# Editing a minibinder against a DUF4625 domain-containing protein

The target is a DUF4625 domain-containing protein from the Bacteroidota/Chlorobiota group.

Target sequence: MYSCEKDDSSVIDPILHFPIIDSAFISPTVFDTNRIDLSINARVSSVDPISSVKAKIIDPLGSQVTEVDLVLNGDLYTFNAAITPGCVLVGNYNVEFLAVTNSGLNSNTVTNTFQVINSNSIKPVVSIVYAPDSLLRPTGSELVPAFLQVQVNDPDGICDIEWARFNAVNPNGIPNPSNPFTMYDNGNPLPPFSDTVANDGKYSLTIYIGSSATLGDFSFKFFAKDRSDLTSDTLLKLINVHE

Starting binder: MTKEEREEFRKALQELLGLVIGDGDPPSALTLDDDEEIEEFYEKFKKVKTPKEYSKIVAELVEKVKKK

Computed backbone of the complex, before any changes:
Amino acid sequence: MYSCEKDDSSVIDPILHFPIIDSAFISPTVFDTNRIDLSINARVSSVDPISSVKAKIIDPLGSQVTEVDLVLNGDLYTFNAAITPGCVLVGNYNVEFLAVTNSGLNSNTVTNTFQVINSNSIKPVVSIVYAPDSLLRPTGSELVPAFLQVQVNDPDGICDIEWARFNAVNPNGIPNPSNPFTMYDNGNPLPPFSDTVANDGKYSLTIYIGSSATLGDFSFKFFAKDRSDLTSDTLLKLINVHE
Amino acid sequence: MTKEEREEFRKALQELLGLVIGDGDPPSALTLDDDEEIEEFYEKFKKVKTPKEYSKIVAELVEKVKKK
């Protein structure tokens, strides 16, 4: 490192000219689901030329949804567009702003928030993909597997489904002690999960009928809940256990 | 298996026994109180390749816990 020069030759300037985000704002601050139409604005002061102004959008679970570039328009850096998250989550989103100069100097960090709500949430709908109509009751210690699969549809998307379950009631009207049974959309093809494709909205479970099962119509009552806390109507399937 | 792993697997066995539909309470995995028996079933389930093999091991588990 050597001394500064006084002529018009370039000299290392020991004063760093950091950019400053003077203000930032988002409009509107509350959005309804499926599509987020954002106006993101920042005022940035800098002696040095600006290389980028970015806004990082973080979902309610802390995962980065996207990062957008703000473009200078008049005296504001702006971004106006629809942002469609990969999975639409209800809740508070964080937006982190950063400006960087051509020389690589970072600004102060500014954080804003916006909220996604679902004012028109529609409860999920459950339908049968597969269930047997009847099963032959085994003898002795043998078990008869029964594969059950339902489709859970939600107009707000598959990511909006929290769980799918069923209650079983025997032919005498006695609820099964293991109720409710959890069904799986986890992509594990082995029993009891029996699910070949994860996150496709098809929920599966294999159960087993033993020799002590009451003969007659078992009632299998399927239902699902979304992350907006809405529960589907109950779907009834009768399965006849016979000898 | 560690003690923690055996405890977790015993809970999984209890959940599995609940998938067997009968007239009363499901058999209790607590009747498998021998660590060697628990680990034996763990190895059997680990080797499963087909649903038919799985069903046989489940039936064996039910039979074992009923005899206690």
């Amino acid at each position: 490192m050597y001394s500064c020069e006084k002529d018009d030759s370039s000299v290392i300037d020991p004063i760093l000219h950091f950019p400053i985000i003077d203000s930032a704002f988002i409009s509107p601050t509350v959005f309804d689901t499926n599509r987020i139409d954002l106006s993101i604005n920042a005022r940035v002061s800098s002696v040095d030329p600006i290389s980028s102004v970015k806004a990082k959008i973080i979902d309610p679970l802390g995962s980065q949804v996207t990062e957008v570039d703000l473009v200078l328009n008049g005296d504001l850096y702006t971004f106006n567009a629809a942002i469609t998250p990969g999975c639409v989550l209800v809740g508070n989103y964080n937006v982190e702003f950063l400006a960087v100069t051509n020389s690589g100097l970072n600004s102060n960090t500014v954080t804003n928030t916006f909220q996604v709500i679902n004012s028109n949430s529609i409860k999920p709908v459950v339908s049968i993909v597969y269930a047997p109509d009847s099963l032959l009751r085994p003898t002795g210690s043998e078990l008869v597997p029964a594969f059950l699969q339902v489709q859970v549809n939600d107009p707000d998307g598959i990511c909006d489904i929290e769980w799918a379950r069923f209650n079983a009631v025997n032919p005498n009207g006695i609820p099964n002690p293991s109720n409710p049974f959890t069904m799986y959309d986890n992509g594990n093809p082995l029993p009891p999960f029996s699910d070949t494709v994860a996150n496709d909205g098809k929920y599966s479970l294999t159960i087993y009928i033993g020799s002590s099962a009451t003969l007659g119509d078992f009632s299998f009552k399927f239902f699902a809940k979304d992350r907006s806390d809405l529960t589907s109507d109950t779907l009834l399937k009768l399965i006849n256990v016979h000898e | 298996m560690t003690k923690e792993e055996r405890e977790e697997f015993r809970k999984a066995l209890q959940e599995l026994l609940g998938l067997v539909i009968g007239d009363g309470d499901p058999p209790s995995a607590l009747t498998l109180d021998d660590d060697e028996e628990i680990e034996e079933f763990y190895e059997k389930f680990k080797k499963v390749k087909t649903p038919k093999e799985y069903s046989k091991i489940v039936a064996e588990l039910v039979e074992k816990v009923k005899k206690k």

All structures and outcomes here come from computer prediction, and none has been measured in an experiment.

Round 1. A12Y ranks better than the starting binder. Ala12, in the binder's first helix, has no lasting contact with the target, whereas tyrosine reaches the target's Pro192. Aromatic rings pair well with proline rings, so this added packing probably explains the gain. The edited design becomes the parent, the best design so far and the one on which the next edit is made.

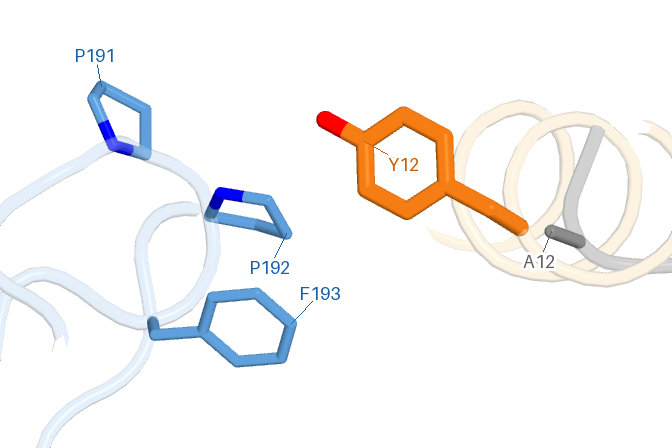
A12Y near target residues Pro191, Pro192 and Phe193, with the old side chain in gray, the new one in orange and the target's residues in blue. Here and below, any dashes link polar atoms that lie close in one sampled model; the text goes by what most predictions agree on, which may be fewer bonds.

Round 2. E15R/L19Y comes out behind in the prediction. Neither glutamate nor arginine at binder position 15 engages the target consistently. Further along the first helix, Leu19 lies against the target's Phe181, Pro192, Leu205 and Ile207, and its backbone hydrogen-bonds to that of Tyr208. Tyrosine keeps these contacts except for Ile207, while the binder's Ser55 picks up Tyr208. The ring may fit this hydrophobic patch less well, but the charge reversal at position 15 could also contribute. The parent stays.

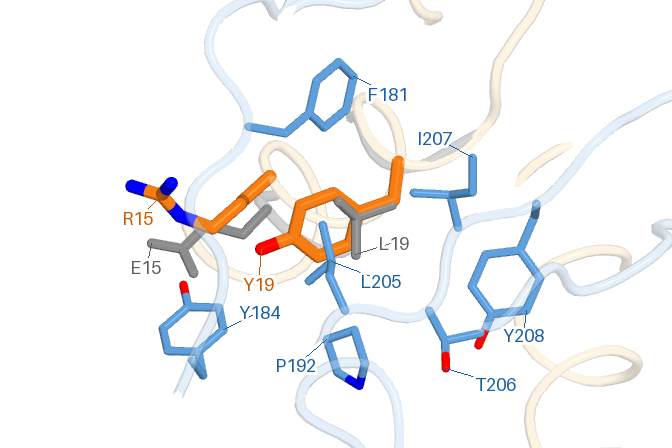
E15R/L19Y with target residues including Phe181, Tyr184, Pro192 and Ile207.

Round 3. L19R/V58D ranks far worse and is dropped. The prediction no longer places the binder with confidence, so there are no new contacts to read. In the parent, Leu19 occupies its hydrophobic patch, and Val58, in the third helix, rests on the target's Leu143. Both edits put a charge against nonpolar surface, where giving up water is costly, and either could be responsible.

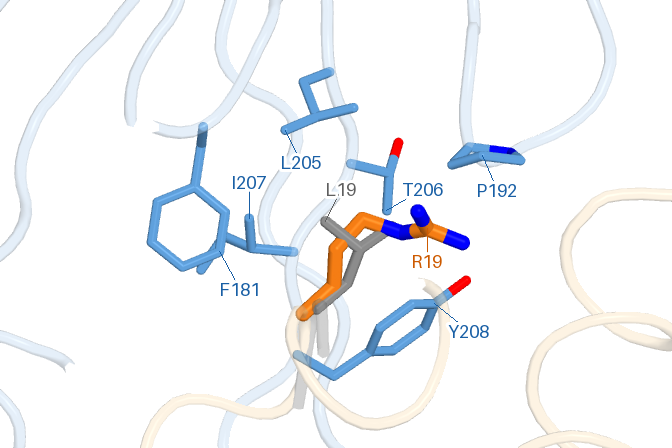
L19R beside target residues Phe181, Pro192, Leu205 and Ile207.

Round 4. With L16Y/I21V, predicted affinity decreases sharply, and the docking becomes uncertain. The parent's Leu16 only grazes the target's Pro192 and Tyr208. Its Ile21, in the loop after the first helix, sits among the target's Phe181, Ile207, Ile209 and Phe218 and shares a backbone hydrogen bond with Tyr208. Tyrosine might crowd the interface, or valine might underfill its site, and this round cannot tell which. Neither edit is kept.

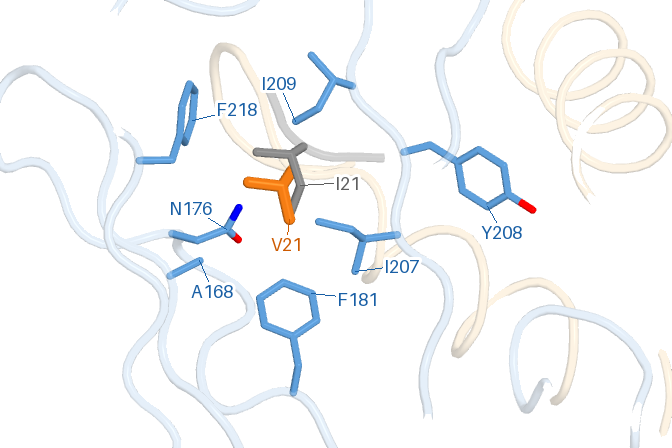
I21V among target residues Phe181, Ile207, Ile209 and Phe218.

Round 5. E63D is predicted to be harmless but brings no gain. Glu63, late in the binder's third helix, leans on the target's Ser141. Aspartate has the same charge on a shorter side chain and only brushes the serine, which suggests that this contact contributes little. The parent keeps Glu63.

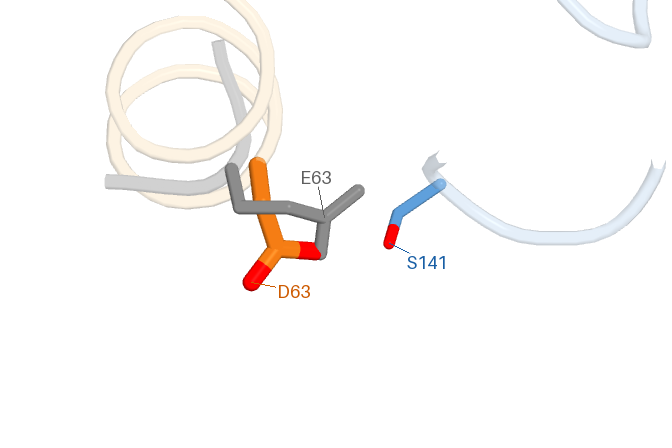
E63D next to the target's Ser141.

Round 6. I21V/P26S ranks about level with the parent, which stays. Val21 preserves the isoleucine's hydrophobic partners and its backbone bond to the target's Tyr208. In the binder's loop, Pro26 rests on the target's Pro177, whereas serine only skims Pro177 and Ser178. Elsewhere, the binder's Leu16 settles on Pro192 and its Val58 on Tyr208. Since valine is tolerated here, L16Y becomes the likelier cause of the loss in round 4, although it is not tested alone.

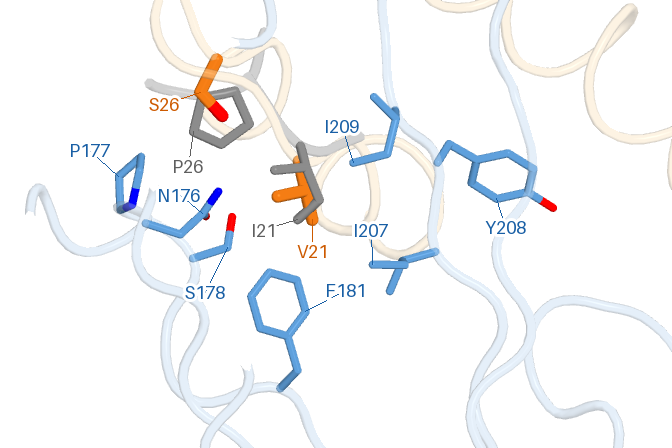
I21V/P26S with target residues including Pro177, Ser178, Phe181 and Ile207.

Round 7. L19T increases predicted affinity and is carried forward. Threonine gives up leucine's contact with the target's Phe181 but retains Pro192, Leu205, Ile207 and the backbone bond to Tyr208. It also hydrogen-bonds to the backbone of the target's Thr206. A small side chain with both a methyl and a hydroxyl group seems suited to this strand, where nonpolar side chains lie beside available backbone.

The rest of the first helix responds too. Tyr12 gains a hydrogen bond to the target's Pro191 backbone, Glu15 gains one to Tyr184, and Leu16 closes on Pro192. These gains apparently outweigh the loss of contacts from the binder's Gly18 to Ser178, Ile21 to Phe218 and Tyr54 to Tyr208.

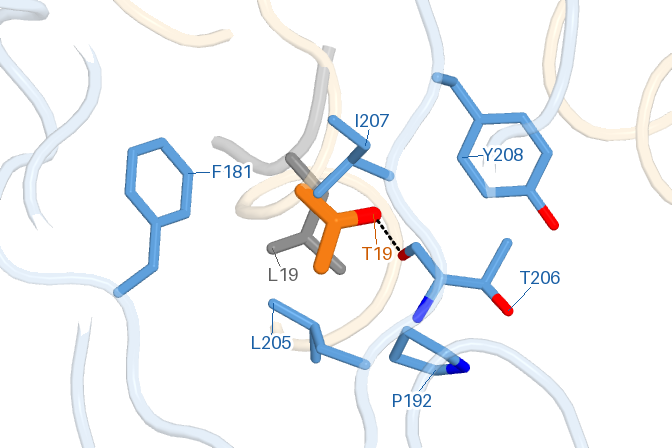
L19T beside target residues Pro192, Leu205, Thr206, Ile207 and Tyr208.

Round 8. G18A is neutral in the prediction and is not adopted. The binder's Gly18 now has only glancing contact with the target's Ser178 and Phe181, and alanine just brushes Phe181. The added methyl group appears to find little to grip or to disturb.

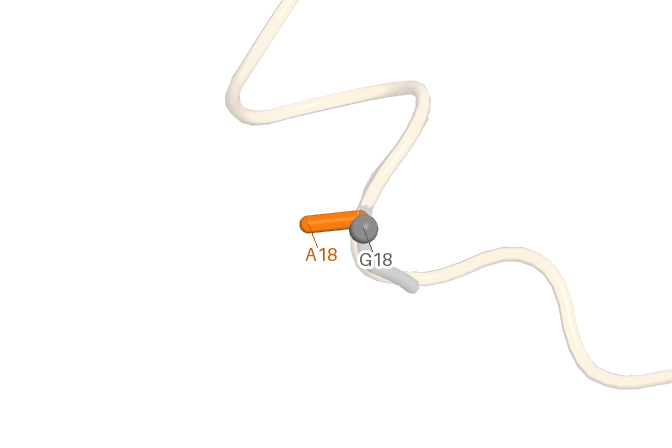
G18A, with no target residue near enough to be drawn.

Round 9. Y12K is predicted to be very harmful, leaving no reliable placement of the binder. In the parent, Tyr12 lies against the target's Pro191 and Phe193 and hydrogen-bonds to the Pro191 backbone. Lysine is long, but it is flexible and charged and offers no flat face to those rings. Together with round 1, this suggests that the aromatic side chain is an important anchor. Tyr12 stays.

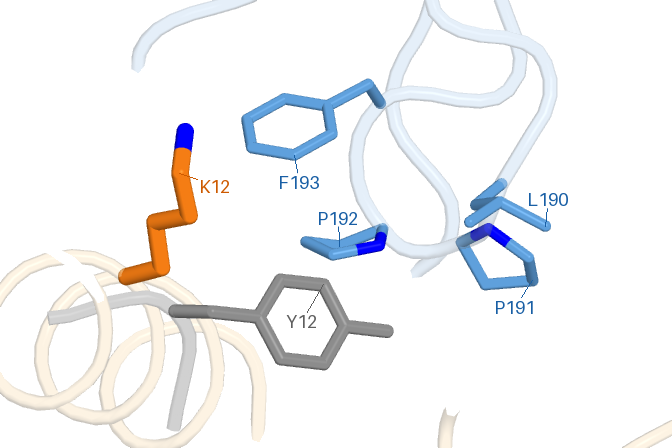
Y12K by the target's Leu190, Pro191, Pro192 and Phe193.

Round 10. A59H comes out far behind in the prediction and is discarded. Ala59, in the third helix, sits on the target's Leu143. Histidine keeps that contact, adds packing against Ser141 and hydrogen-bonds to its backbone, while the binder's Tyr54 regains Tyr208. However, the binder's Val20 loses Leu143 and its Glu63 loses Ser141. The larger ring may push its neighbors off this loop, although the contacts do not fully explain so large a drop.

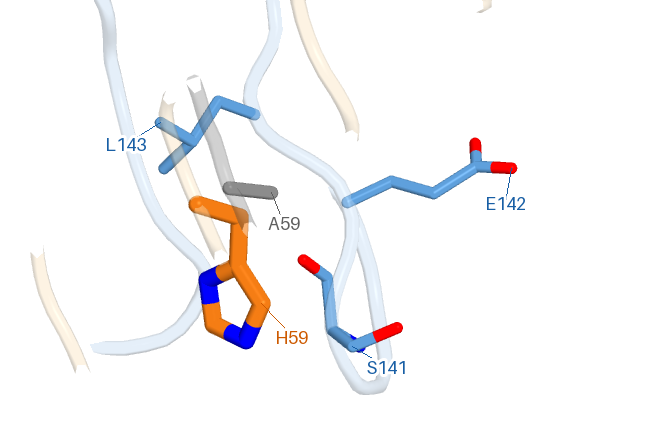
A59H beside the target's Ser141, Glu142 and Leu143.

Round 11. T19F ranks far worse, and the complex is no longer predicted with confidence. Phenylalanine removes the hydroxyl that bonds to the target's Thr206 backbone and brings a rigid ring to the spot where threonine meets Pro192, Leu205 and Ile207. Crowding is a plausible cause and would also fit the milder setback with tyrosine in round 2. Thr19 is retained.

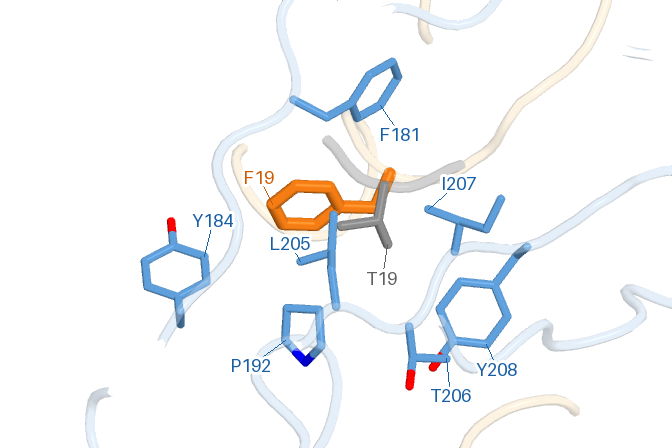
T19F with target residues including Pro192, Leu205, Thr206 and Ile207.

Round 12. L16A lowers predicted affinity, so the leucine stays. In this parent, Leu16 bridges the target's Pro192 and Tyr208, and alanine holds on to neither. The binder's Ile21 also loses Phe220 and its Val58 loses Tyr208, though Tyr54 gains contact with Tyr208. With round 4 in mind, position 16 seems to need a medium-sized hydrophobic side chain: alanine falls short, and tyrosine may be too large.

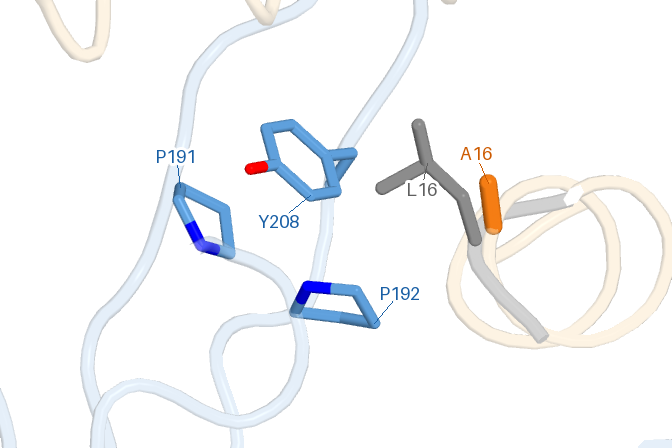
L16A near the target's Pro191, Pro192 and Tyr208.

Round 13. T19I is predicted to be harmful and is set aside. Isoleucine branches like threonine but is larger and has no hydroxyl. It extends the packing to the target's Phe181 and Tyr208 and keeps the backbone bond to Tyr208, but loses the bond to Thr206. The contacts from the binder's Gly18 to Ser178 and Ile21 to Phe218 return, as seen earlier with leucine. The extra nonpolar contact apparently does not make up for threonine's compact, polar fit.

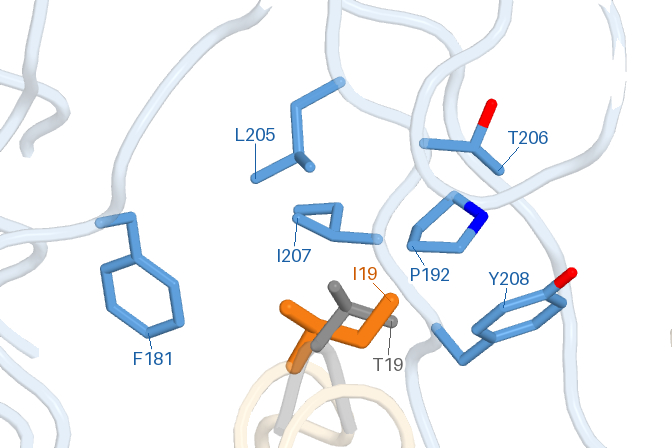
T19I among target residues Phe181, Pro192, Leu205, Thr206 and Tyr208.

Round 14. G22E/P51A comes out ahead in the prediction and becomes the parent. In the binder's loop, Gly22 lightly touches the target's Asn176 and Ser212, and glutamate is just as loosely engaged with Leu143, Gly210 and Ser212. At position 51, in the third helix, neither proline nor alanine has a persistent target contact. The clearest change is at the binder's Ile21, which lets go of Ile207 but gains a backbone hydrogen bond with the target's Gly210. Better backbone pairing may explain the gain, but neither edit can be credited alone.

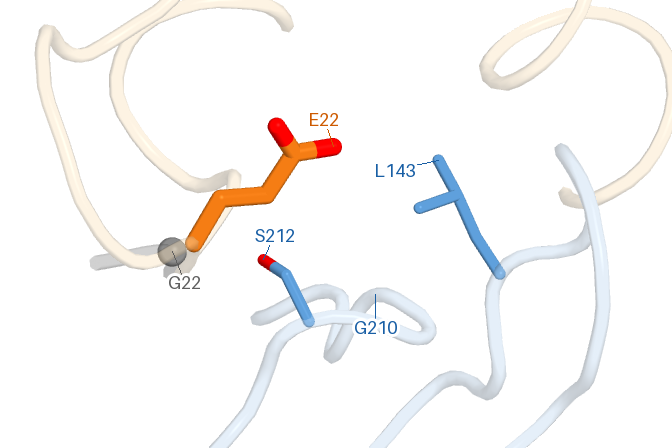
G22E near the target's Leu143, Gly210 and Ser212.

Round 15. T19L ranks worse, and the parent keeps threonine. Leucine trades the target's Ile207 for Phe181. The contacts from the binder's Gly18 to Ser178 and Ile21 to Phe218 reappear, and Glu22 hydrogen-bonds to Ser212. Meanwhile, the binder's Tyr12 loses its hydrogen bond to Pro191 and its packing on Pro191 and Phe193. Thr19 shows no steady bond to Thr206 in this parent, so that bond is unlikely to be its whole advantage. Its small size may also let the first helix sit more favorably.

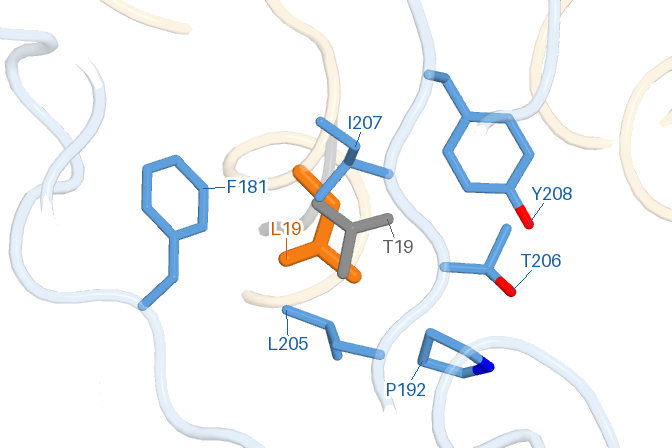
T19L beside target residues Phe181, Pro192, Leu205 and Ile207.

Round 16. Y54T/V58L is predicted to be helpful, and both edits are kept. Each preserves its partners along the third helix: Thr54 still meets the target's Pro191, and Leu58 still spans Leu143 and Tyr208. The new contacts form elsewhere. The binder's Ala51 now rests on the target's Pro145 and hydrogen-bonds through its backbone to Tyr208, and Ile21 recovers Ile207. Less bulk at position 54 and more reach at 58 may seat the helix better, though their effects cannot be separated.

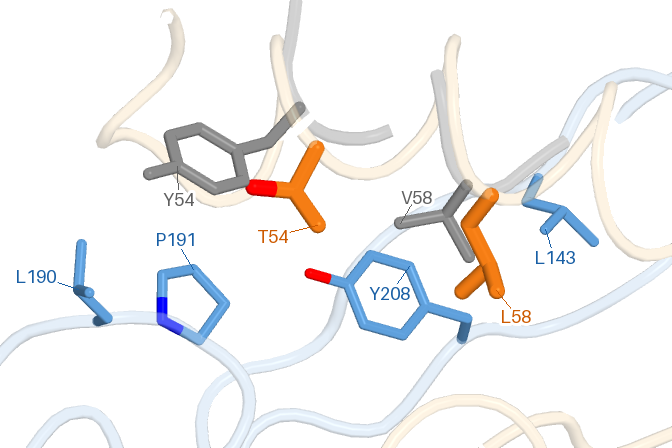
Y54T/V58L with the target's Leu143, Leu190, Pro191 and Tyr208.

The best design overall is the one from round 16, carrying A12Y/L19T/G22E/P51A/Y54T/V58L. It ranks far better than the starting binder, and its interface is predicted with confidence.

Final binder: MTKEEREEFRKYLQELLGTVIEDGDPPSALTLDDDEEIEEFYEKFKKVKTAKETSKILAELVEKVKKK

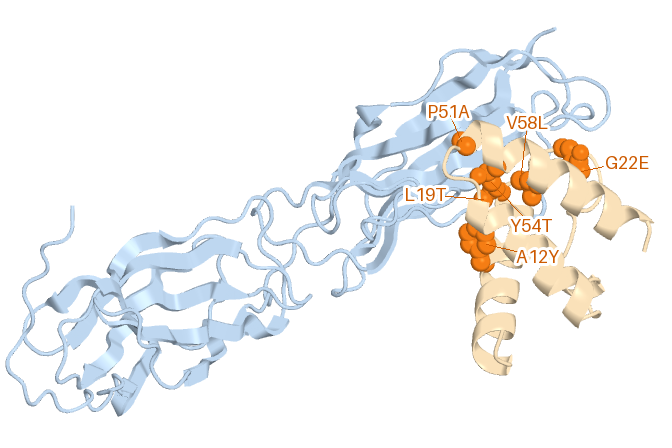
The whole final complex, with the target in pale blue, the binder in pale orange and the side chains that differ from the start as orange spheres.

The predictions favor a binder that pairs its backbone with the target's strand around Tyr208 and covers the neighboring nonpolar surface. Binder positions 19 and 21 supply the backbone bonds to Tyr208, with 21 also reaching Gly210. Position 19 does best with a small threonine, while 21 suits a branched hydrophobic residue, isoleucine or apparently valine, facing the target's Phe181, Ile207 and Ile209. Along the first helix, the favored residues are tyrosine at 12 against the target's Pro191–Phe193 loop and leucine at 16 on Pro192. The binder's Glu15 and Asp23 add hydrogen bonds to Tyr184 and Thr214, respectively, though neither is tested alone.

On the third helix, the predictions favor a small residue at 59 and a hydrophobic one at 58, both over the target's Leu143. Thr54 with Leu58, and Glu22 with Ala51, are supported only as pairs. Binder positions 18 and 63 tolerate the conservative edits tried. The changes to avoid are larger side chains at 19, lysine at 12, alanine at 16 and histidine at 59, and probably also tyrosine at 16 and charges on the nonpolar patches. Added contacts at one position are a poor guide by themselves, because several edits that make them still rank worse.